# Shaping a nanobody for a helical site on a SAM domain protein

The target is a SAM domain-containing protein from Reticulomyxa filosa: MAEDPGKQEIRSFLKILRPMYVGRILDWLYDYYECDDMESVVVISREQWSRIFKEVGLLEGQQVKLLNALNELRIKKDLKPLNIGDFREEGAEKPELNDTNKIK

The starting binder is a 113-residue nanobody: QVQLQESGGGLVQPGGSLRLSCAASGTIISRNFMGWYRQAPGKERELVASITSKGSIRYAESVEGRFTISRDNVKNTLYLQMNSLKPEDTAMYYCRDLQHDSWGQGTQVTVSS

The target's helical site combines acidic Asp27, Asp31 and Glu55, aromatic Trp28, Tyr30 and Tyr32, and basic Arg24 and Arg51. Numbering is sequential along each chain, with no antibody scheme. All structures and outcomes here are computed predictions, untested by experiment.

Each step mutates the reference, meaning the best binder so far.

## CDR1 and CDR2 along the acidic helix

Step 1. Binder Phe33 rests against target Trp28 and Tyr32, Ser56 hydrogen-bonds to target Asp27, and Tyr59 grazes target Arg24. If we introduce F33N/S56R/Y59L, should we expect the binder to improve?

Result: No, expect a steep decline. No reliable pose emerges. Losing an aromatic contact and a small hydrogen-bonding residue could both matter.

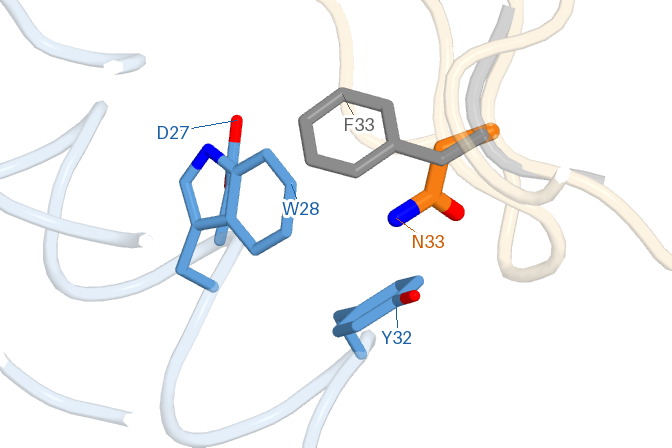
F33N overlaid on the earlier pose near target Asp27, Trp28 and Tyr32, with the old side chain gray, the new one orange and target residues blue. These views use one predicted model apiece and draw its polar contacts as dashes; the discussion ignores those that don't recur across predictions.

Step 2. Binder Thr52 sits against target Asp27 and Asp31, hydrogen-bonding to the latter. Is binding impaired by T52N?

Result: Yes, predicted binding is severely impaired, and the binder's placement becomes uncertain. Asparagine can also donate hydrogen bonds, but its longer reach may not fit here.

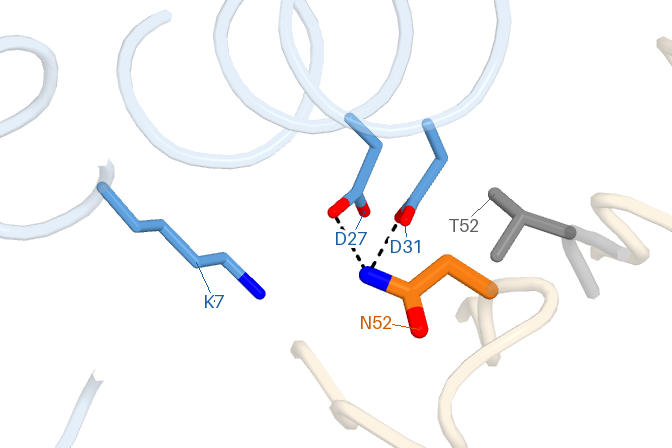
T52N with target Lys7, Asp27 and Asp31.

Step 3. Besides Phe33 and Thr52, the binder grips this helix with Arg58. It salt-bridges to target Asp27 and hydrogen-bonds to the target's Gly23 backbone, but lies near the target's similarly charged Arg11. How does F33M/T52G/R58W bind compared with the reference?

Result: It is predicted to bind more tightly and becomes the reference. The pose shifts. Met33 touches target Asp27, Trp28 and Tyr32, Trp58 lies against target Arg24, and Gly52 only brushes target Asp31. Binder Ser53 and Lys54 gain hydrogen bonds to Asp31, while Ser56 loses its bond to Asp27. Relieved charge repulsion and a closer-fitting loop may contribute, though no mutation can be credited alone.

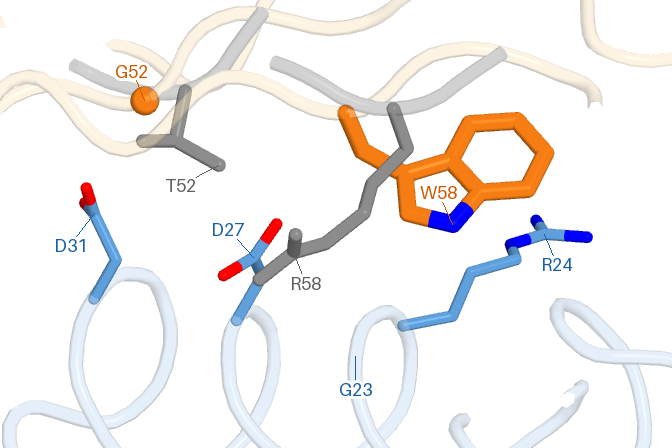
R58W and T52G with target Gly23, Arg24, Asp27 and Asp31.

## The CDR2 turn and its neighbors

Step 4. Binder Ser53 hydrogen-bonds to target Asp31, and Ile57 skims target Asp27. Binder Leu98 contacts target Trp28 and makes a backbone hydrogen bond to target Arg51. How does S53E/I57L/L98I look for binding?

Result: Poor; predicted binding deteriorates sharply, with no dependable pose. Glutamate beside Asp31 may be repelled, although the other two mutations could share the blame.

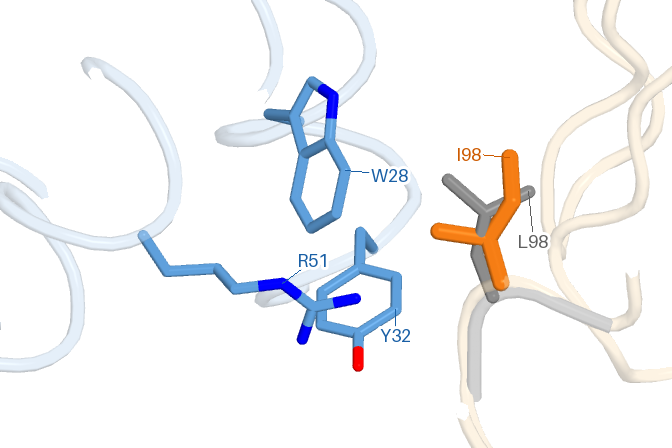
L98I overlaid on the earlier pose near target Trp28, Tyr32 and Arg51.

Step 5. Binder Lys54 hydrogen-bonds to the target's Tyr30 backbone and to Asp31, which Gly55 just reaches. Binder Ser56 nestles against target Asp27 and Asp31, hydrogen-bonding to the latter. Should we expect K54S/G55A/S56Q to improve the binder?

Result: No, expect a large decline. The complex cannot be placed with confidence. Removing a positive charge and enlarging two small residues plausibly spoils the turn's fit around Asp31.

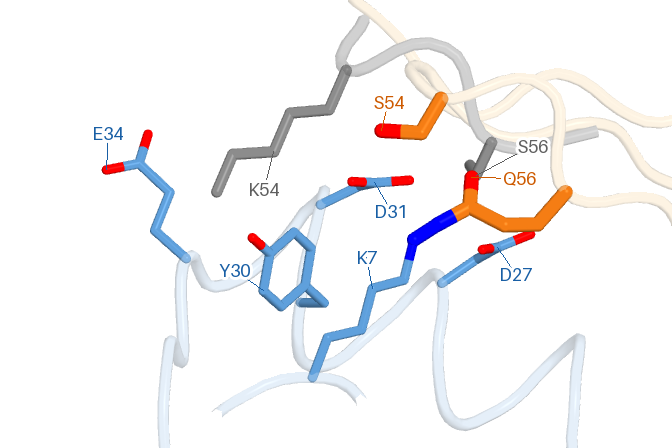
S56Q and K54S with target Lys7, Asp27, Tyr30, Asp31 and Glu34.

Step 6. S56G by itself removes the binder side chain that lies against those two target aspartates. Does it impair binding?

Result: Yes, modelled binding is impaired. Gly56 makes only glancing contact with Asp27 and Asp31, and its hydrogen bonds are gone. Serine's hydroxyl, a good partner for a carboxylate, probably helps anchor the turn.

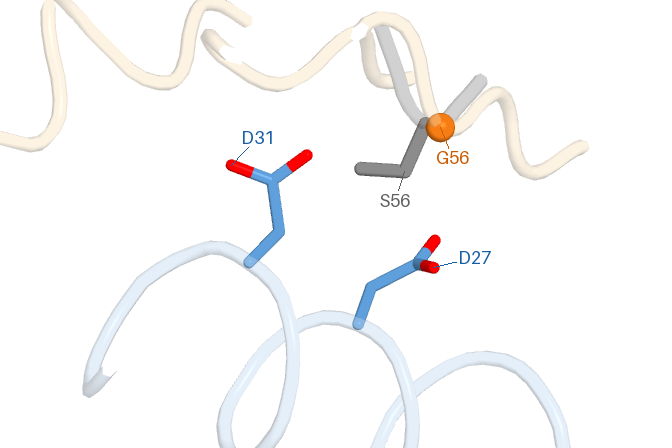
S56G with target Asp27 and Asp31.

Step 7. Binder Gly52 and Ser56 both face target Asp31. In CDR3, Arg96 salt-bridges to target Glu55, close to the target's positive Arg51. How does G52Q/S56G/R96Q compare with the reference?

Result: It is predicted to bind far more weakly, without a credible pose. The drop exceeds that of S56G alone, suggesting an added cost from crowding at 52, the lost salt bridge, or both.

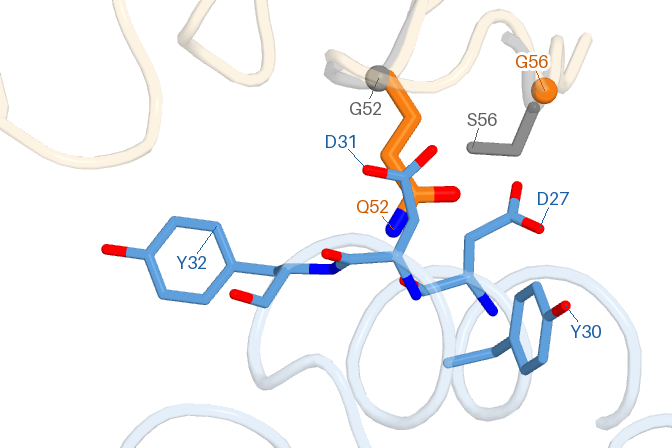
S56G and G52Q overlaid on the earlier pose near target Asp27, Tyr30, Asp31 and Tyr32.

Step 8. Binder Ile57 has only marginal contact with target Asp27. How does I57P look for binding?

Result: Poor; computed binding deteriorates greatly. Pro57 makes no lasting target contact, and neighboring Ser56 loses its packing and backbone hydrogen bond with target Asp31. Proline restricts the backbone, so it likely distorts the loop.

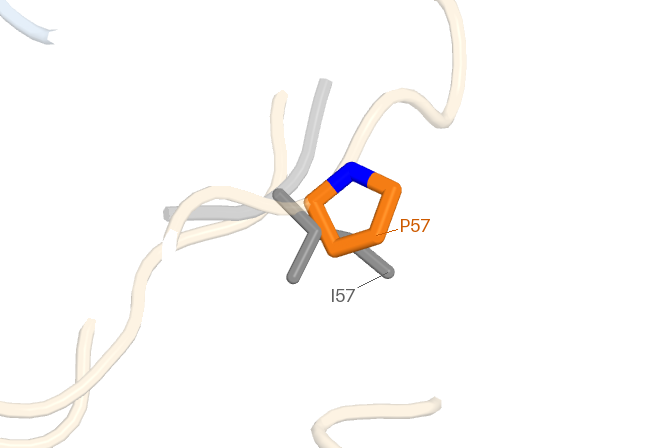
I57P, with no target residue near enough to be drawn.

Step 9. Binder Gly52 and Gly55 lightly touch target Asp31, while Gln99 leans on target Tyr32. With G52N/G55Y/Q99S, should we expect improvement?

Result: No, expect a major decline, with no trustworthy pose. Asparagine at 52 already fared badly alone, and tyrosine may overfill the turn at 55.

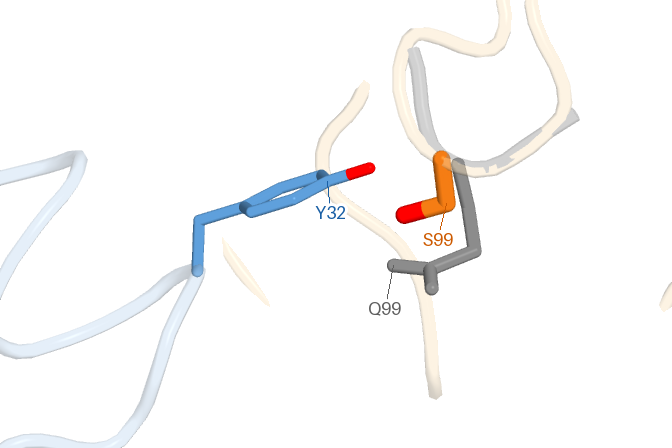
Q99S overlaid on the earlier pose near target Tyr32.

## Around target Asp27 and the aromatic patch

Step 10. Binder Ser50 has no persistent contact with the target. Is binding impaired by S50Y?

Result: Not at all; predicted binding is enhanced, and this becomes the reference. Tyr50 presses against target Asp27 and hydrogen-bonds to it, while binder Met33 loses contact with that residue. Tyrosine seems to carry a hydroxyl across a gap that serine cannot span.

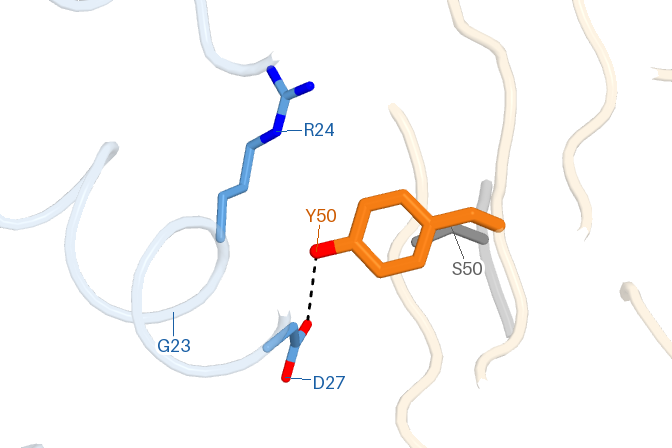
S50Y with target Gly23, Arg24 and Asp27.

Step 11. Binder Gly52 and Ser56 still sit by target Asp31. Binder Leu98 meets target Trp28, with backbone hydrogen bonds to target Tyr32 and Arg51. How does G52R/S56Y/L98F bind relative to the reference?

Result: It is predicted to bind much more weakly and finds no convincing pose. All three side chains grow, and crowding may outweigh any attraction between arginine and the aspartates.

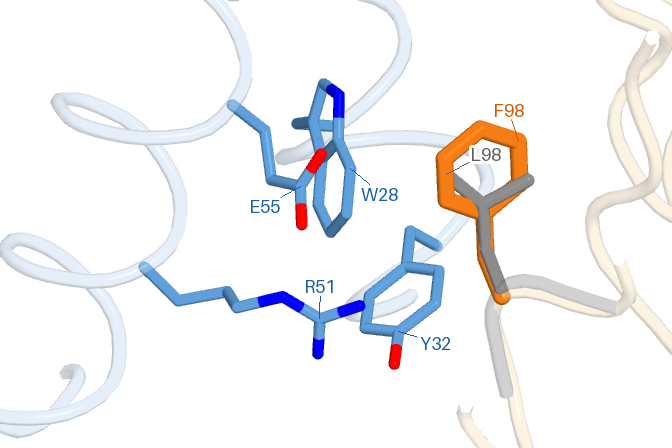
L98F overlaid on the earlier pose near target Trp28, Tyr32, Arg51 and Glu55.

Step 12. The binder's Arg31 and Asn32, in CDR1, make no consistent target contact, and its Gly52 hardly reaches target Asp31. How does R31S/N32P/G52T look for binding?

Result: Promising; predicted binding improves, making this the reference. The pose shifts, and binder Pro32 settles against target Tyr32, while Ser31 remains without a stable partner. The restored Thr52 contacts and hydrogen-bonds to target Asp31, taking over as binder Ser53 and Lys54 lose their bonds to it. Binder Ser56 regains its bond to target Asp27. Both the proline's ring contact and the threonine's hydroxyl may help, but their effects are not separated.

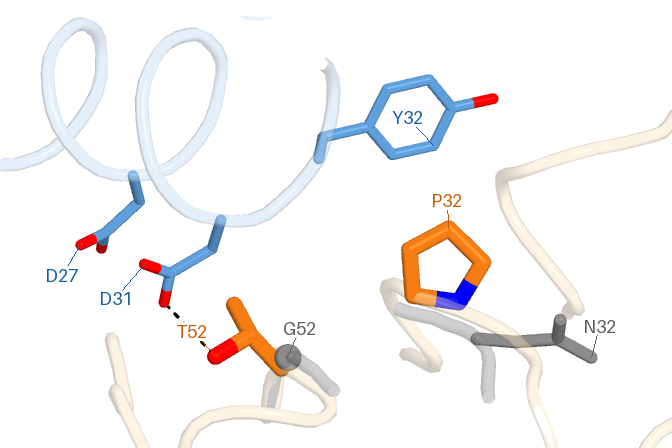
G52T and N32P with target Asp27, Asp31 and Tyr32.

Step 13. Binder Pro32 lies on target Tyr32, which Gln99 now only grazes, and Thr52 holds target Asp31. Should we expect P32A/T52Q/Q99R to improve the binder?

Result: No, expect a sharp decline. The pose is unresolved. Glutamine fits the pattern of longer residues faring badly at 52, though the other mutations may contribute.

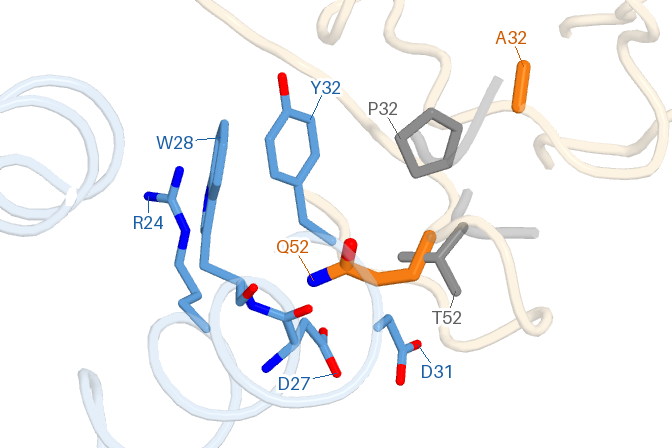
T52Q and P32A overlaid on the earlier pose near target Arg24, Asp27, Trp28, Asp31 and Tyr32.

Step 14. Binder Tyr50, Thr52 and Arg96 pair with target Asp27, Asp31 and Glu55, respectively. Does Y50A/T52V/R96Y impair binding?

Result: Yes, predicted binding is heavily impaired, and no clear pose remains. All three carboxylates lose a polar partner, which is a plausible cause.

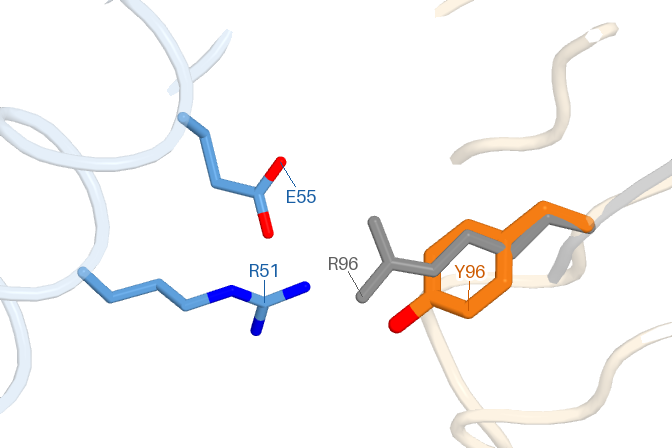
R96Y overlaid on the earlier pose near target Arg51 and Glu55.

Step 15. Y50F keeps the binder ring that contacts target Asp27 but removes the hydroxyl bonded to it. How does this variant compare with the reference?

Result: It is predicted to bind far more weakly, with no secure pose. The missing bond may not be the whole explanation, since designs with Ser50 hold a pose without it. A purely nonpolar ring may also shield Asp27 from water while offering nothing in return.

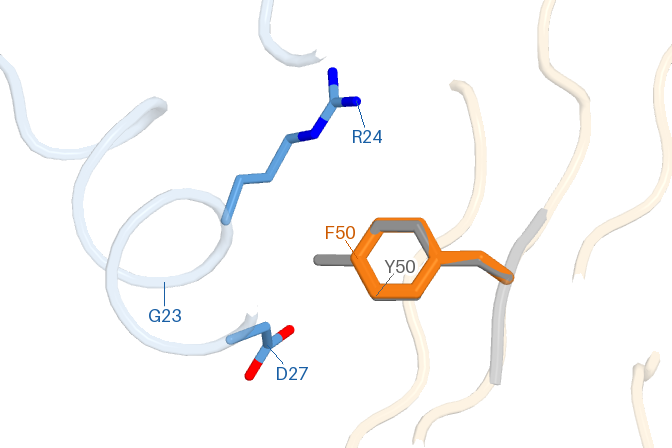
Y50F overlaid on the earlier pose near target Gly23, Arg24 and Asp27.

Step 16. Binder Met33 touches target Asp27, Trp28 and Tyr32. Binder Leu98 meets Trp28 and bonds through its backbone to target Tyr32 and Arg51, while Gln99 skims Tyr32. How does M33W/L98F/Q99N look for binding?

Result: Poor; modelled binding deteriorates. The new residues keep most of those contacts, and binder Thr52 gains one with target Asp27. However, Phe98 lacks the backbone bond to target Tyr32, binder Pro32 leaves that ring, and Ser56 loses its bond to Asp27. The larger aromatics may nudge the loops out of position.

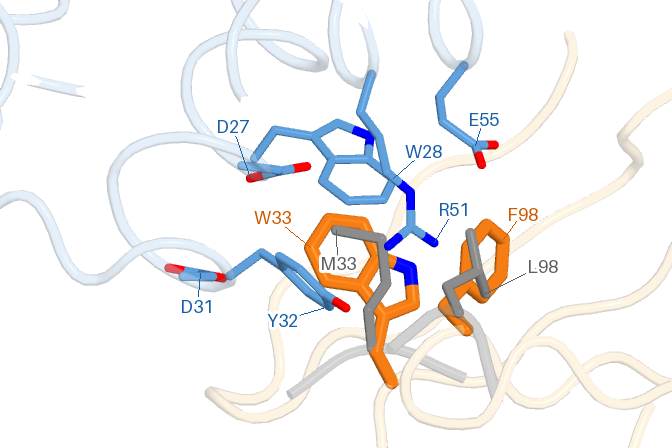
L98F and M33W with target Asp27, Trp28, Asp31, Tyr32, Arg51 and Glu55.

## The whole interface

The best design comes from step 12 and carries R31S/N32P/F33M/S50Y/R58W, with Thr52 back as it began. Its interface is confidently modelled, and its predicted binding is far better than the starting nanobody's.

Its sequence is: QVQLQESGGGLVQPGGSLRLSCAASGTIISSPMMGWYRQAPGKERELVAYITSKGSIWYAESVEGRFTISRDNVKNTLYLQMNSLKPEDTAMYYCRDLQHDSWGQGTQVTVSS

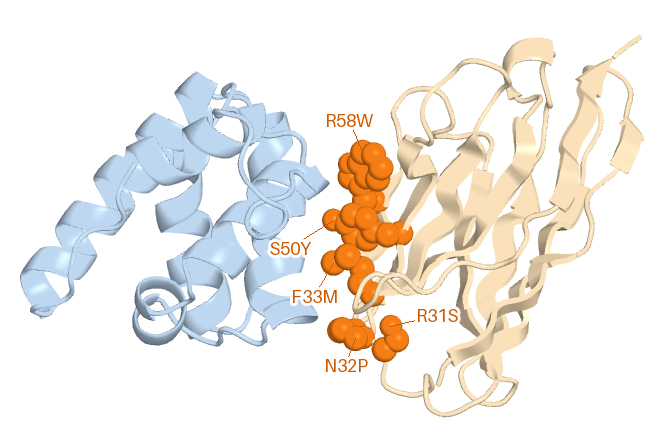
The final complex, with the target pale blue, the binder pale orange and side chains that differ from the start as orange spheres.

The predictions favor hydroxyls aimed at the target's aspartates: binder Tyr50 for Asp27, Thr52 for Asp31, and Ser56 for both. Single mutations support these three positions, although glycine is also tolerated at 52.

Around that core, they favor moderately sized nonpolar residues, binder Pro32, Met33 and Leu98, against the target's Trp28 and Tyr32 patch. Binder Trp58 covers target Arg24, Lys54 engages target Tyr30 and Asp31, and Arg96 pairs with target Glu55. These choices are less certain, because none is tested alone.

The predictions disfavor phenylalanine at binder position 50, asparagine at 52, glycine at 56 and proline at 57. More tentatively, they argue against bulky residues at 52, 55 and 56, an acid at 53, and larger aromatics at 33 and 98 together.